Client: The target is a DUF4376 domain-containing protein from Novosphingobium: MAHIFHIEREGHGGDPQPISLPEWTEVVARVEGVRMAHGDACAINPLTEDRIVIPNRGGDVELFRPDCQQWMRALWWTPEGTVRFAAPATDEDPVVQTAKVLAAQLEARVVDDDGRVYN

The starting nanobody, numbered sequentially along its chain, is: EVQLVESGGGLVQTGGSLRLSCTASGSISSLEFVGWYRQVPGTQYELVAGIDRDGLTYYEDSVKGRFTISRDNAKNTLYLQMNSLKPEDTGMYYCAGGRGYFQLSSWGQGTQVTVSS

Co-folded model of the target and the binder:
């Protein structure tokens, strides 16, 4: 399984059609279980409890995780007009299904780094 | 799993320069984000400089114009060129990265930078 997945969009000729930041923001507002993140991300080293700041360059999105009842950063928009997220940790991770809903609103596809399409 | 090893730290005078290296055991270009962190007084680490999979860089405001991050994919090595060093740059510098942007899973052991007055 690839480590990174993409929401990406192509035109009629197969040329990339970038997803703009305003467009991404609007779609996220319409989809249940995701929301735009504010501020930079923070990761915690589980061994040392040290906090690490990960910059939000615009377009970071939190996903609601039912198993722990928490909002956690999961998707990030890139200036090239794609959205990326890490491969699901388990089969019960909602990220792929949620990404498909987001992609449908954008007339986009969910693909992984190996080129596999998830419809 | 990618392992990271830092080197290049040392003692230098104010205004001097050092170049830190972070060598990966696997493909460094596969990391979605990799960066240099330094320990802020107390227990917090701060991101000093980072580079993503696409080559987009980030710098903390206090190091902009003085530090340059670069990546050599053929050598699986990340560099931090540190110029115009100040005593407040003193600290333990760590290289950290991960295959997910929010999921940093690889950590180096650290390299000490000491800037004397």
């Amino acid at each position: 399984m690839a480590h990174i997945f993409h929401i990406e969009r192509e035109g009629h000729g197969g040329d990339p059609q970038p997803i703009s930041l305003p467009e991404w923001t609007e779609v996220v507002a319409r989809v249940e279980g995701v929301r735009m993140a504010h501020g930079d991300a923070c990761a915690i080293n589980p061994l040392t409890e040290d906090r690490i700041v990960i910059p939000n360059r615009g377009g970071d999105v939190e996903l609601f995780r039912p198993d722990c009842q928490q909002w956690m950063r999961a998707l990030w928009w890139t200036p090239e007009g794609t959205v990326r997220f890490a491969a699901p940790a388990t089969d019960e991770d909602p990220v792929v299904q949620t990404a498909k809903v987001l992609a449908a609103q954008l007339e986009a596809r969910v693909v992984d780094d190996d080129g596999r399409v998830y419809n | 799993e990618v392992q990271l090893v830092e080197s290049g730290g040392g003692l230098v005078q104010t205004g001097g320069s050092l170049r830190l290296s972070c060598t990966a055991s696997g493909s460094i270009s596969s990391l979605e984000f990799v960066g240099w962190y330094r320990q802020v007084p107390g227990t917090q680490y701060e991101l000093v400089a980072g580079i993503d999979r696409d080559g987009l860089t980030y710098y903390e405001d206090s190091v902009k114009g003085r530090f340059t991050i670069s990546r050599d994919n053929a050598k699986n090595t990340l560099y931090l060129q540190m110029n115009s060093l100040k005593p407040e740059d003193t600290g333990m510098y760590y290289c950290a990265g991960g295959r997910g942007y929010f999921q940093l899973s690889s950590w180096g052991q650290g390299t000490q930078v000491t800037v004397s007055s």

Consultant: Every structure and outcome here is a computed prediction, with no binding measurements behind it.

Client: What happens with p.Gly100Asp and p.Tyr101Glu in the nanobody's CDR3?

Consultant: Predicted affinity falls, so the starting design remains our baseline. Tyr101 normally rests on the target's Ile54 and Trp76 and hydrogen-bonds to its Pro55 backbone. The variant cannot be placed reliably, but two acids probably suit this hydrophobic patch poorly.

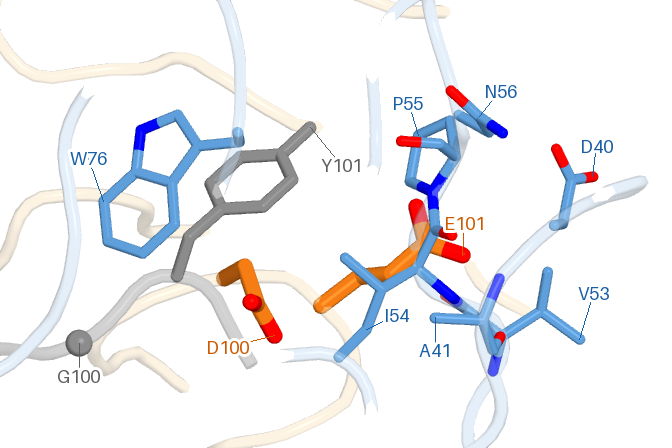
Close-up of p.Gly100Asp and p.Tyr101Glu laid onto the earlier pose near target Ile54, Pro55 and Trp76, with old side chains gray, new ones orange and target residues blue. These views use one predicted model apiece and draw its polar contacts as dashes; the text follows the consensus of the predictions, so the two can differ.

Client: And p.Phe102Tyr with p.Gln103Tyr, further along that loop?

Consultant: That is a large predicted loss. Phe102 nestles among target Ala41, Asp60 and Arg73 through Trp76, while Gln103 only grazes Ala86. The variant's placement is uncertain; an added hydroxyl may not fit the pocket, though either swap could be responsible.

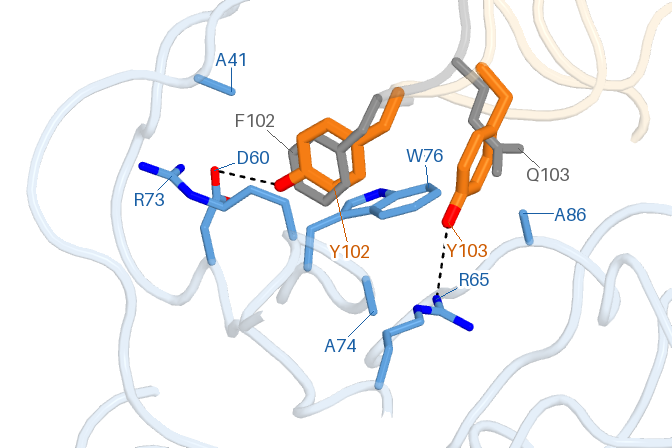
Close-up of p.Phe102Tyr and p.Gln103Tyr with target Ala41, Asp60, Arg73, Trp76 and Ala86.

Client: What about p.Leu56Phe and p.Tyr58Glu in CDR2?

Consultant: The modelled interface improves greatly, and this becomes the baseline. Leu56 touches target Pro79, whereas the larger Phe56 also reaches Glu80. Position 58 trades target Pro55 for Arg57, whose positive charge plausibly suits glutamate. The swaps' contributions cannot be separated.

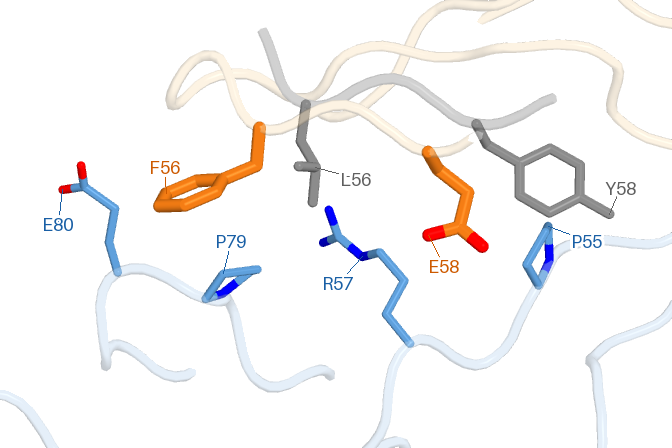
Close-up of p.Leu56Phe and p.Tyr58Glu with target Pro55, Arg57, Pro79 and Glu80.

Client: How do p.Glu32Leu and p.Phe33Trp fare in CDR1?

Consultant: They make a much poorer predicted binder. Glu32's hydrogen bond to target Trp76 and salt bridge to Arg84 disappear, and the nanobody shifts, putting Leu32 against target His3. Trp33 adds bulk without finding a steady partner.

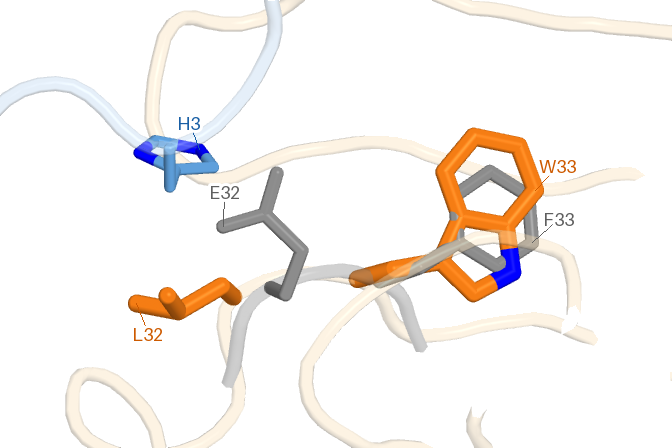
Close-up of p.Glu32Leu and p.Phe33Trp near target His3, with the previous binder laid onto the new pose.

Client: What do p.Asp52Glu and p.Asp54Ser do in CDR2?

Consultant: Predicted affinity is essentially unchanged, so the baseline stays. In a shifted pose, position 52 leaves target Arg57 to touch Ile4 and form a salt bridge with Arg84. The nanobody's positions 32 and 54 both lose their bridges to that arginine, perhaps cancelling any benefit.

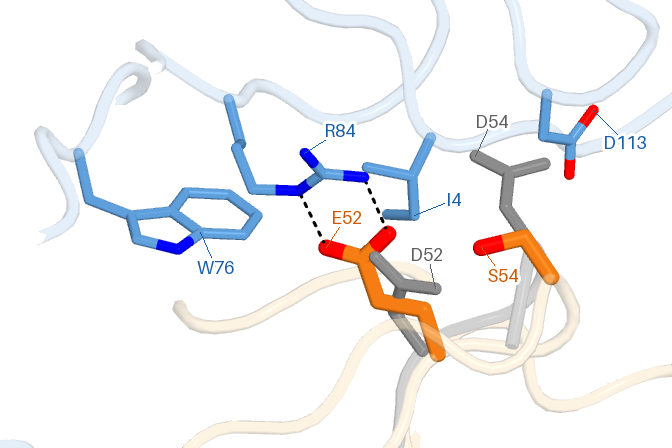
Close-up of p.Asp52Glu and p.Asp54Ser near target Ile4, Arg84 and Asp113, with the previous binder laid onto the new pose.

Client: Suppose we combine p.Phe33Leu and p.Asp52Leu?

Consultant: The modelled interface deteriorates sharply. Asp52's salt bridge to target Arg57 goes, and Leu52 lies against Arg84 with no charge to offer. Leu33 makes no lasting contact, and the pose shifts, taking nanobody Glu32 away from target Trp76 and Arg84.

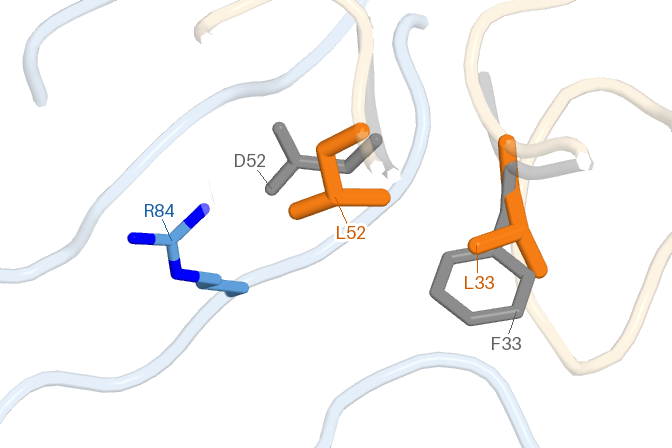
Close-up of p.Phe33Leu and p.Asp52Leu near target Arg84, with the previous binder laid onto the new pose.

Client: And p.Asp54Thr in CDR2 with p.Arg99Thr in CDR3?

Consultant: Predicted affinity drops steeply. Thr54 touches target Asp113 but gives up the salt bridge to Arg84, and the short Thr99 loses the arginine's contact with target His3. Relieving Asp54's like-charge approach to target Glu80 apparently does not compensate.

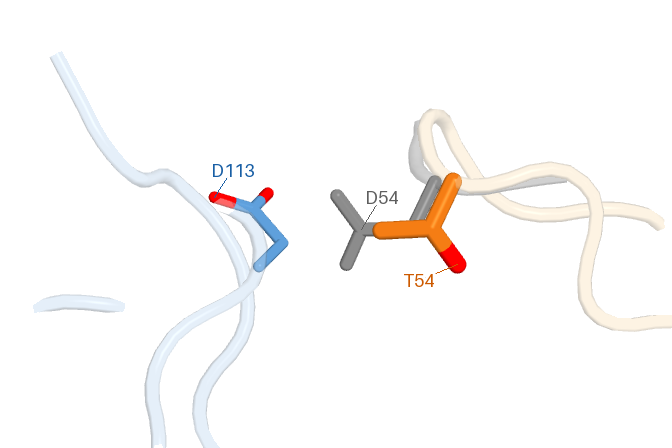
Close-up of p.Asp54Thr near target Asp113, with the previous binder laid onto the new pose.

Client: What about p.Asp54Gln and p.Phe56Leu?

Consultant: The predicted loss is large. Neutral Gln54 moves from target Arg84 to Asp113, and Leu56 leaves Pro79 and Glu80 for Arg84. As the pose shifts, nanobody Glu32 also loses its bridge to Arg84, so missing charge pairing is a plausible cause.

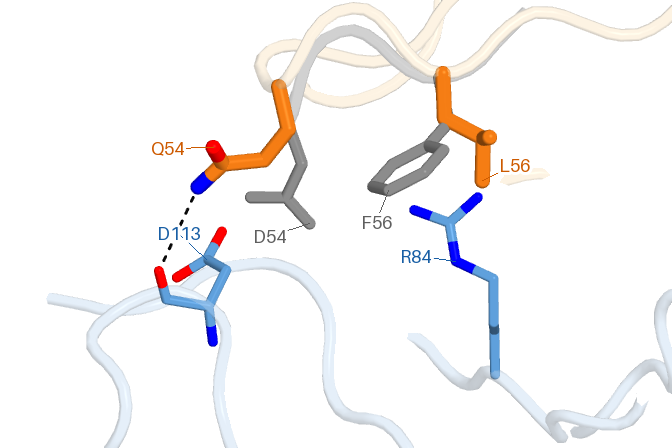
Close-up of p.Asp54Gln and p.Phe56Leu near target Arg84 and Asp113, with the previous binder laid onto the new pose.

Client: How does p.Arg53Leu in CDR2 go with p.Phe102Leu?

Consultant: It gives a far poorer predicted binder. Leucine cannot reproduce Arg53's salt bridge to target Asp113, and it offers less surface than Phe102 to the pocket beside target Trp76. No dependable pose emerges, so both explanations are inferences.

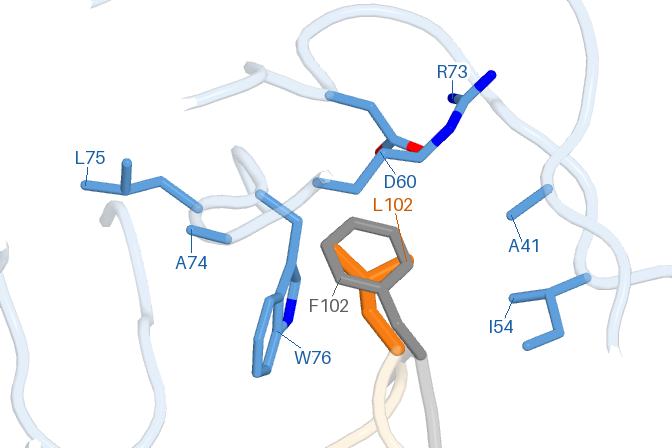
Close-up of p.Phe102Leu with target Ala41, Asp60, Arg73 and Trp76.

Client: And p.Phe56Ile with p.Tyr101Gly?

Consultant: Predicted affinity falls a long way. The variant removes the ring covering target Pro79 and Glu80, along with the one meeting Ile54, Arg57 and Trp76. Its placement is unresolved, but glycine supplies no packing side chain and may loosen CDR3.

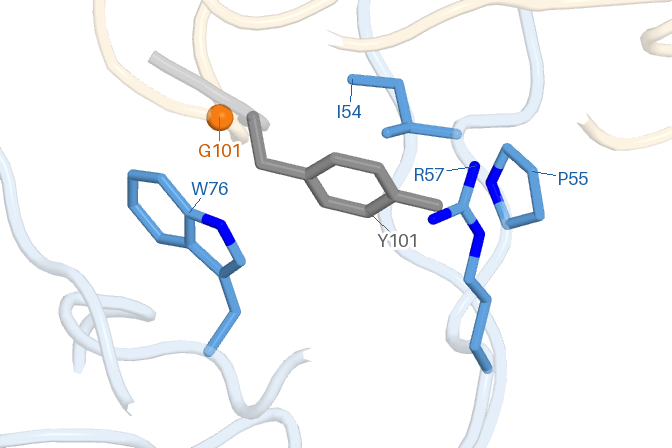
Close-up of p.Tyr101Gly with target Ile54, Pro55, Arg57 and Trp76.

Client: What comes of p.Glu32Ala with p.Asp52Glu?

Consultant: A predicted gain, and both swaps enter the baseline. The pose shifts: Ala32 leaves target Trp76 and Arg84 for His3 and Ile4, while Glu52 switches from Arg57 to Ile4 and a salt bridge with Arg84. Nanobody Arg53 gains bonds to target His3 and Asp114. Glu52 brought no gain alongside Ser54, so its value seems to depend on its company.

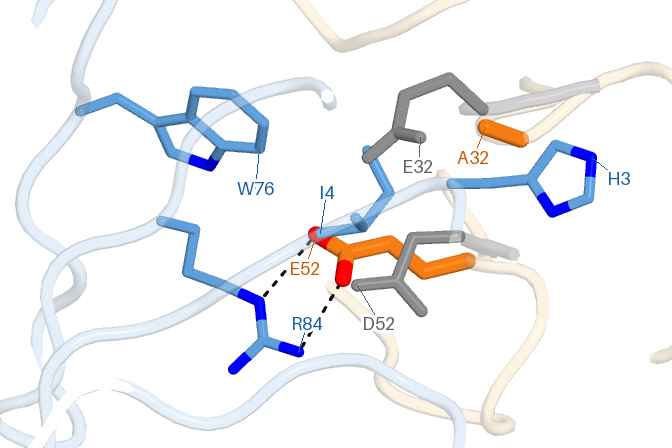
Close-up of p.Glu32Ala and p.Asp52Glu near target His3, Ile4, Trp76 and Arg84, with the previous binder laid onto the new pose.

Client: What about p.Arg53Lys and p.Tyr101Phe?

Consultant: The modelled interface deteriorates. Lys53 keeps the charge but loses the hydrogen bond to target His3 and the bridges to Asp113 and Asp114, suggesting that arginine's broad, forked tip matters. Phe101 retains target Ile54 and Trp76 but has no hydroxyl for the Pro55 backbone.

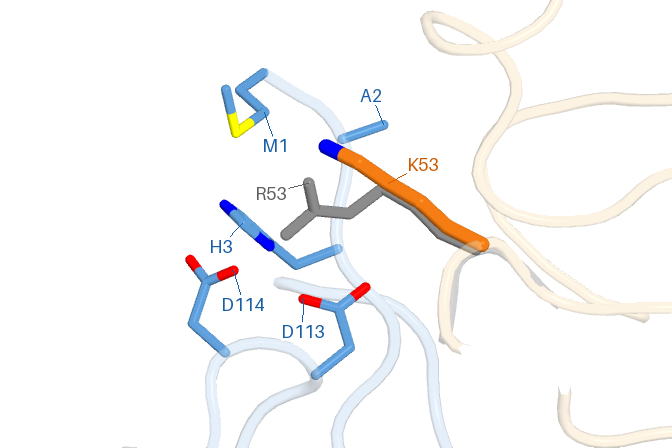
Close-up of p.Arg53Lys with target Met1, His3, Asp113 and Asp114.

Client: And p.Gly100Leu with p.Phe102Tyr?

Consultant: Predicted affinity falls heavily. Leu100 makes firmer contact than glycine, against target Trp76 and Ala86, but Tyr102 keeps only Ala41 and Arg73 from its pocket. Nanobody framework residues Tyr37, Tyr45 and Leu47 lose contacts too. Either added bulk may unseat the loop.

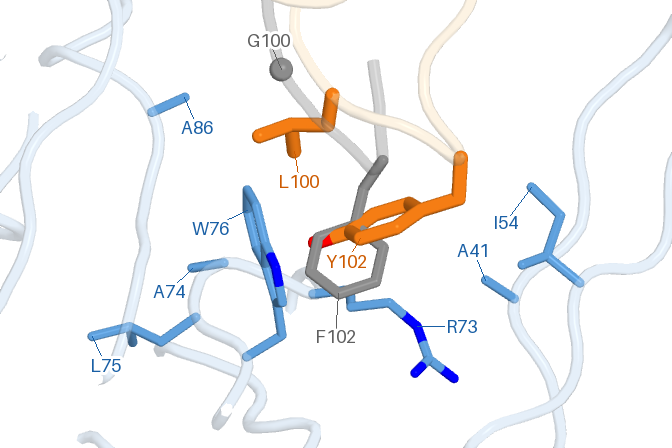
Close-up of p.Gly100Leu and p.Phe102Tyr with target Ala41, Arg73, Trp76 and Ala86.

Client: How about p.Ser29Gly in CDR1 and p.Leu104Asp in CDR3?

Consultant: That is a much poorer predicted binder, with no trustworthy pose. Ser29 has no steady partner and Leu104 only brushes target Ile52 and Ile54, so lost contacts explain little. A charge beside those isoleucines may be costly, or the loops may change shape.

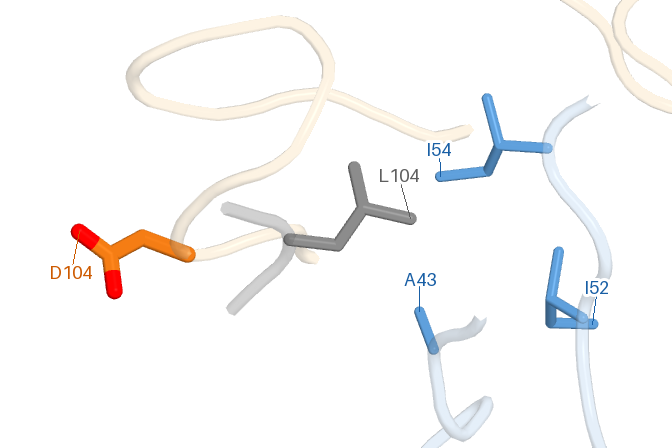
Close-up of p.Leu104Asp with target Ala43, Ile52 and Ile54.

Client: What do p.Asp54Gln and p.Phe56Gln do?

Consultant: They bring a predicted loss. Gln54 hydrogen-bonds to the target's Asp113 backbone and Gln56 to Glu80. Those bonds apparently fail to repay Asp54's salt bridge to target Arg84 and Phe56's packing against Thr78 and Glu80.

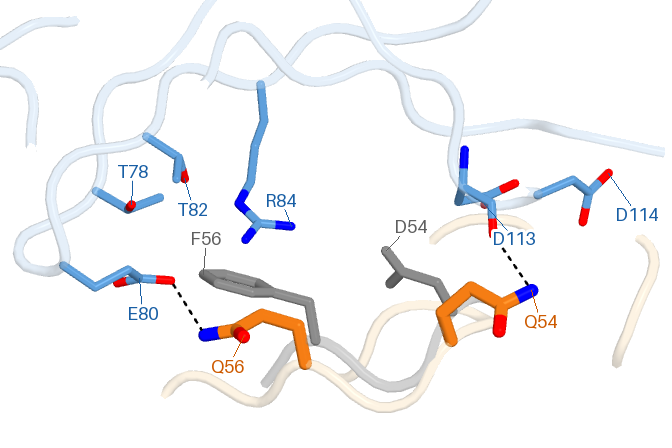
Close-up of p.Asp54Gln and p.Phe56Gln with target Thr78, Glu80, Arg84 and Asp113.

Client: And p.Glu52Tyr with p.Tyr101Phe?

Consultant: The modelled interface deteriorates badly. Tyr52 keeps touching target Ile4 and Arg84 and adds a hydrogen bond to Trp76, but forfeits the salt bridge. Phe101 again loses the bond to target Pro55. The drop exceeds that of the earlier Phe101 variant, hinting that Glu52's charge matters.

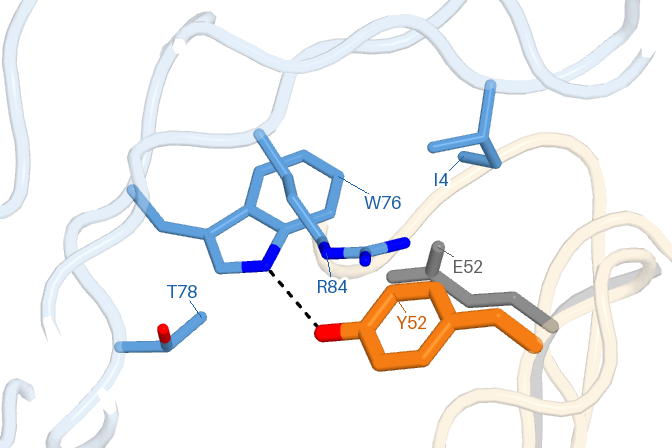
Close-up of p.Glu52Tyr with target Ile4, Trp76 and Arg84.

Client: What about p.Phe33Tyr and p.Glu58Val?

Consultant: Predicted affinity rises, making this the baseline. Val58 replaces a hydrogen bond to target Trp76 with nonpolar packing, and nanobody Phe56 now reaches that ring too. Position 33 has no steady contact before or after, so its role is unexplained. Nanobody Tyr101 loses its bond to target Pro55, which therefore seems dispensable here.

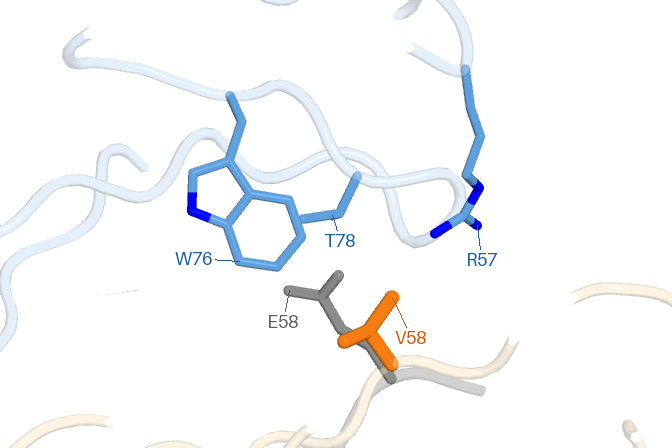
Close-up of p.Glu58Val with target Arg57, Trp76 and Thr78.

Client: How do p.Glu52Ser and p.Arg99Ser fare?

Consultant: They cause a large predicted loss. Ser52 cannot bridge to target Arg84, and Ser99 loses the arginine's hydrogen bond to the Ala87 backbone and contact with Ala89. Both look too short, and the nanobody's Phe56 and Val58 also come off target Trp76.

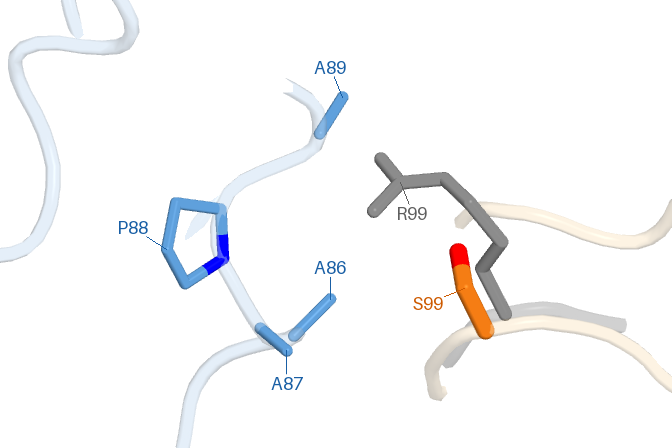
Close-up of p.Arg99Ser with target Ala86, Ala87, Pro88 and Ala89.

Client: And p.Phe56Tyr with p.Phe102Ile?

Consultant: The result is a poorer predicted binder. Tyr56 gains a hydrogen bond to target Glu80 but leaves Trp76. Ile102 retains only Arg73 and Trp76 from its pocket, suggesting that a branched side chain fills it less well than a flat ring.

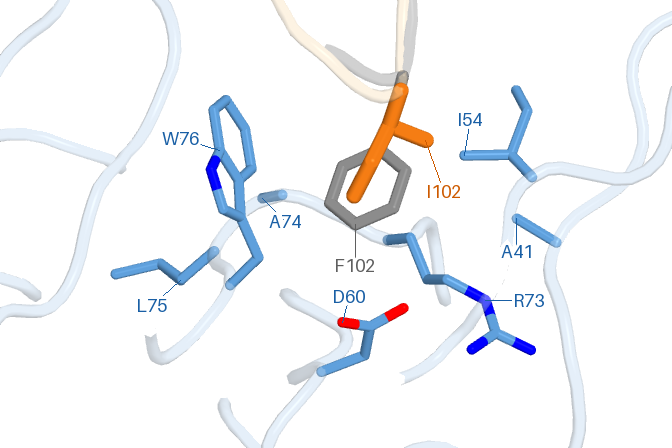
Close-up of p.Phe102Ile with target Ala41, Ile54, Asp60, Arg73 and Trp76.

Client: Which design comes out best overall?

Consultant: The baseline carrying p.Glu32Ala, p.Phe33Tyr, p.Asp52Glu, p.Leu56Phe and p.Tyr58Val is a far better predicted binder than the start, with a confidently modelled interface: EVQLVESGGGLVQTGGSLRLSCTASGSISSLAYVGWYRQVPGTQYELVAGIERDGFTVYEDSVKGRFTISRDNAKNTLYLQMNSLKPEDTGMYYCAGGRGYFQLSSWGQGTQVTVSS

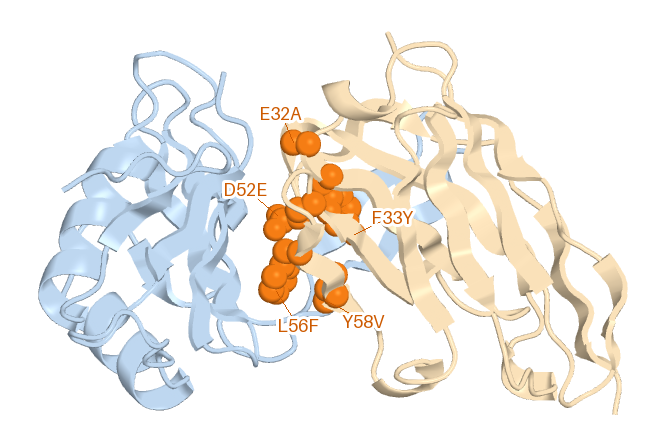
The whole final complex, with the target pale blue, the binder pale orange and side chains that differ from the start as orange spheres.

Client: What does this target want from a binder?

Consultant: The predictions favor hydrophobic cover around target Trp76, from the nanobody's Phe56, Val58, Tyr101 and especially the pocket-filling Phe102. Around that, they favor acids at nanobody positions 52 and 54 for target Arg84, Arg53 for His3 and Asp113, and Arg99 for the Ala87 backbone. A small Ala32 fits against target His3 and Ile4, while framework Tyr37, Tyr45 and Trp107 cover target Ile52.

Swaps come in pairs, so individual preferences remain inferences. The predictions argue against neutralizing those charged positions, exchanging Phe102 for tyrosine or an aliphatic residue, enlarging Gly100, or putting acids beside the target's hydrophobic strands at nanobody positions 100, 101 and 104. Here, an extra hydrogen bond seldom appears to make up for a lost salt bridge or a well-seated ring.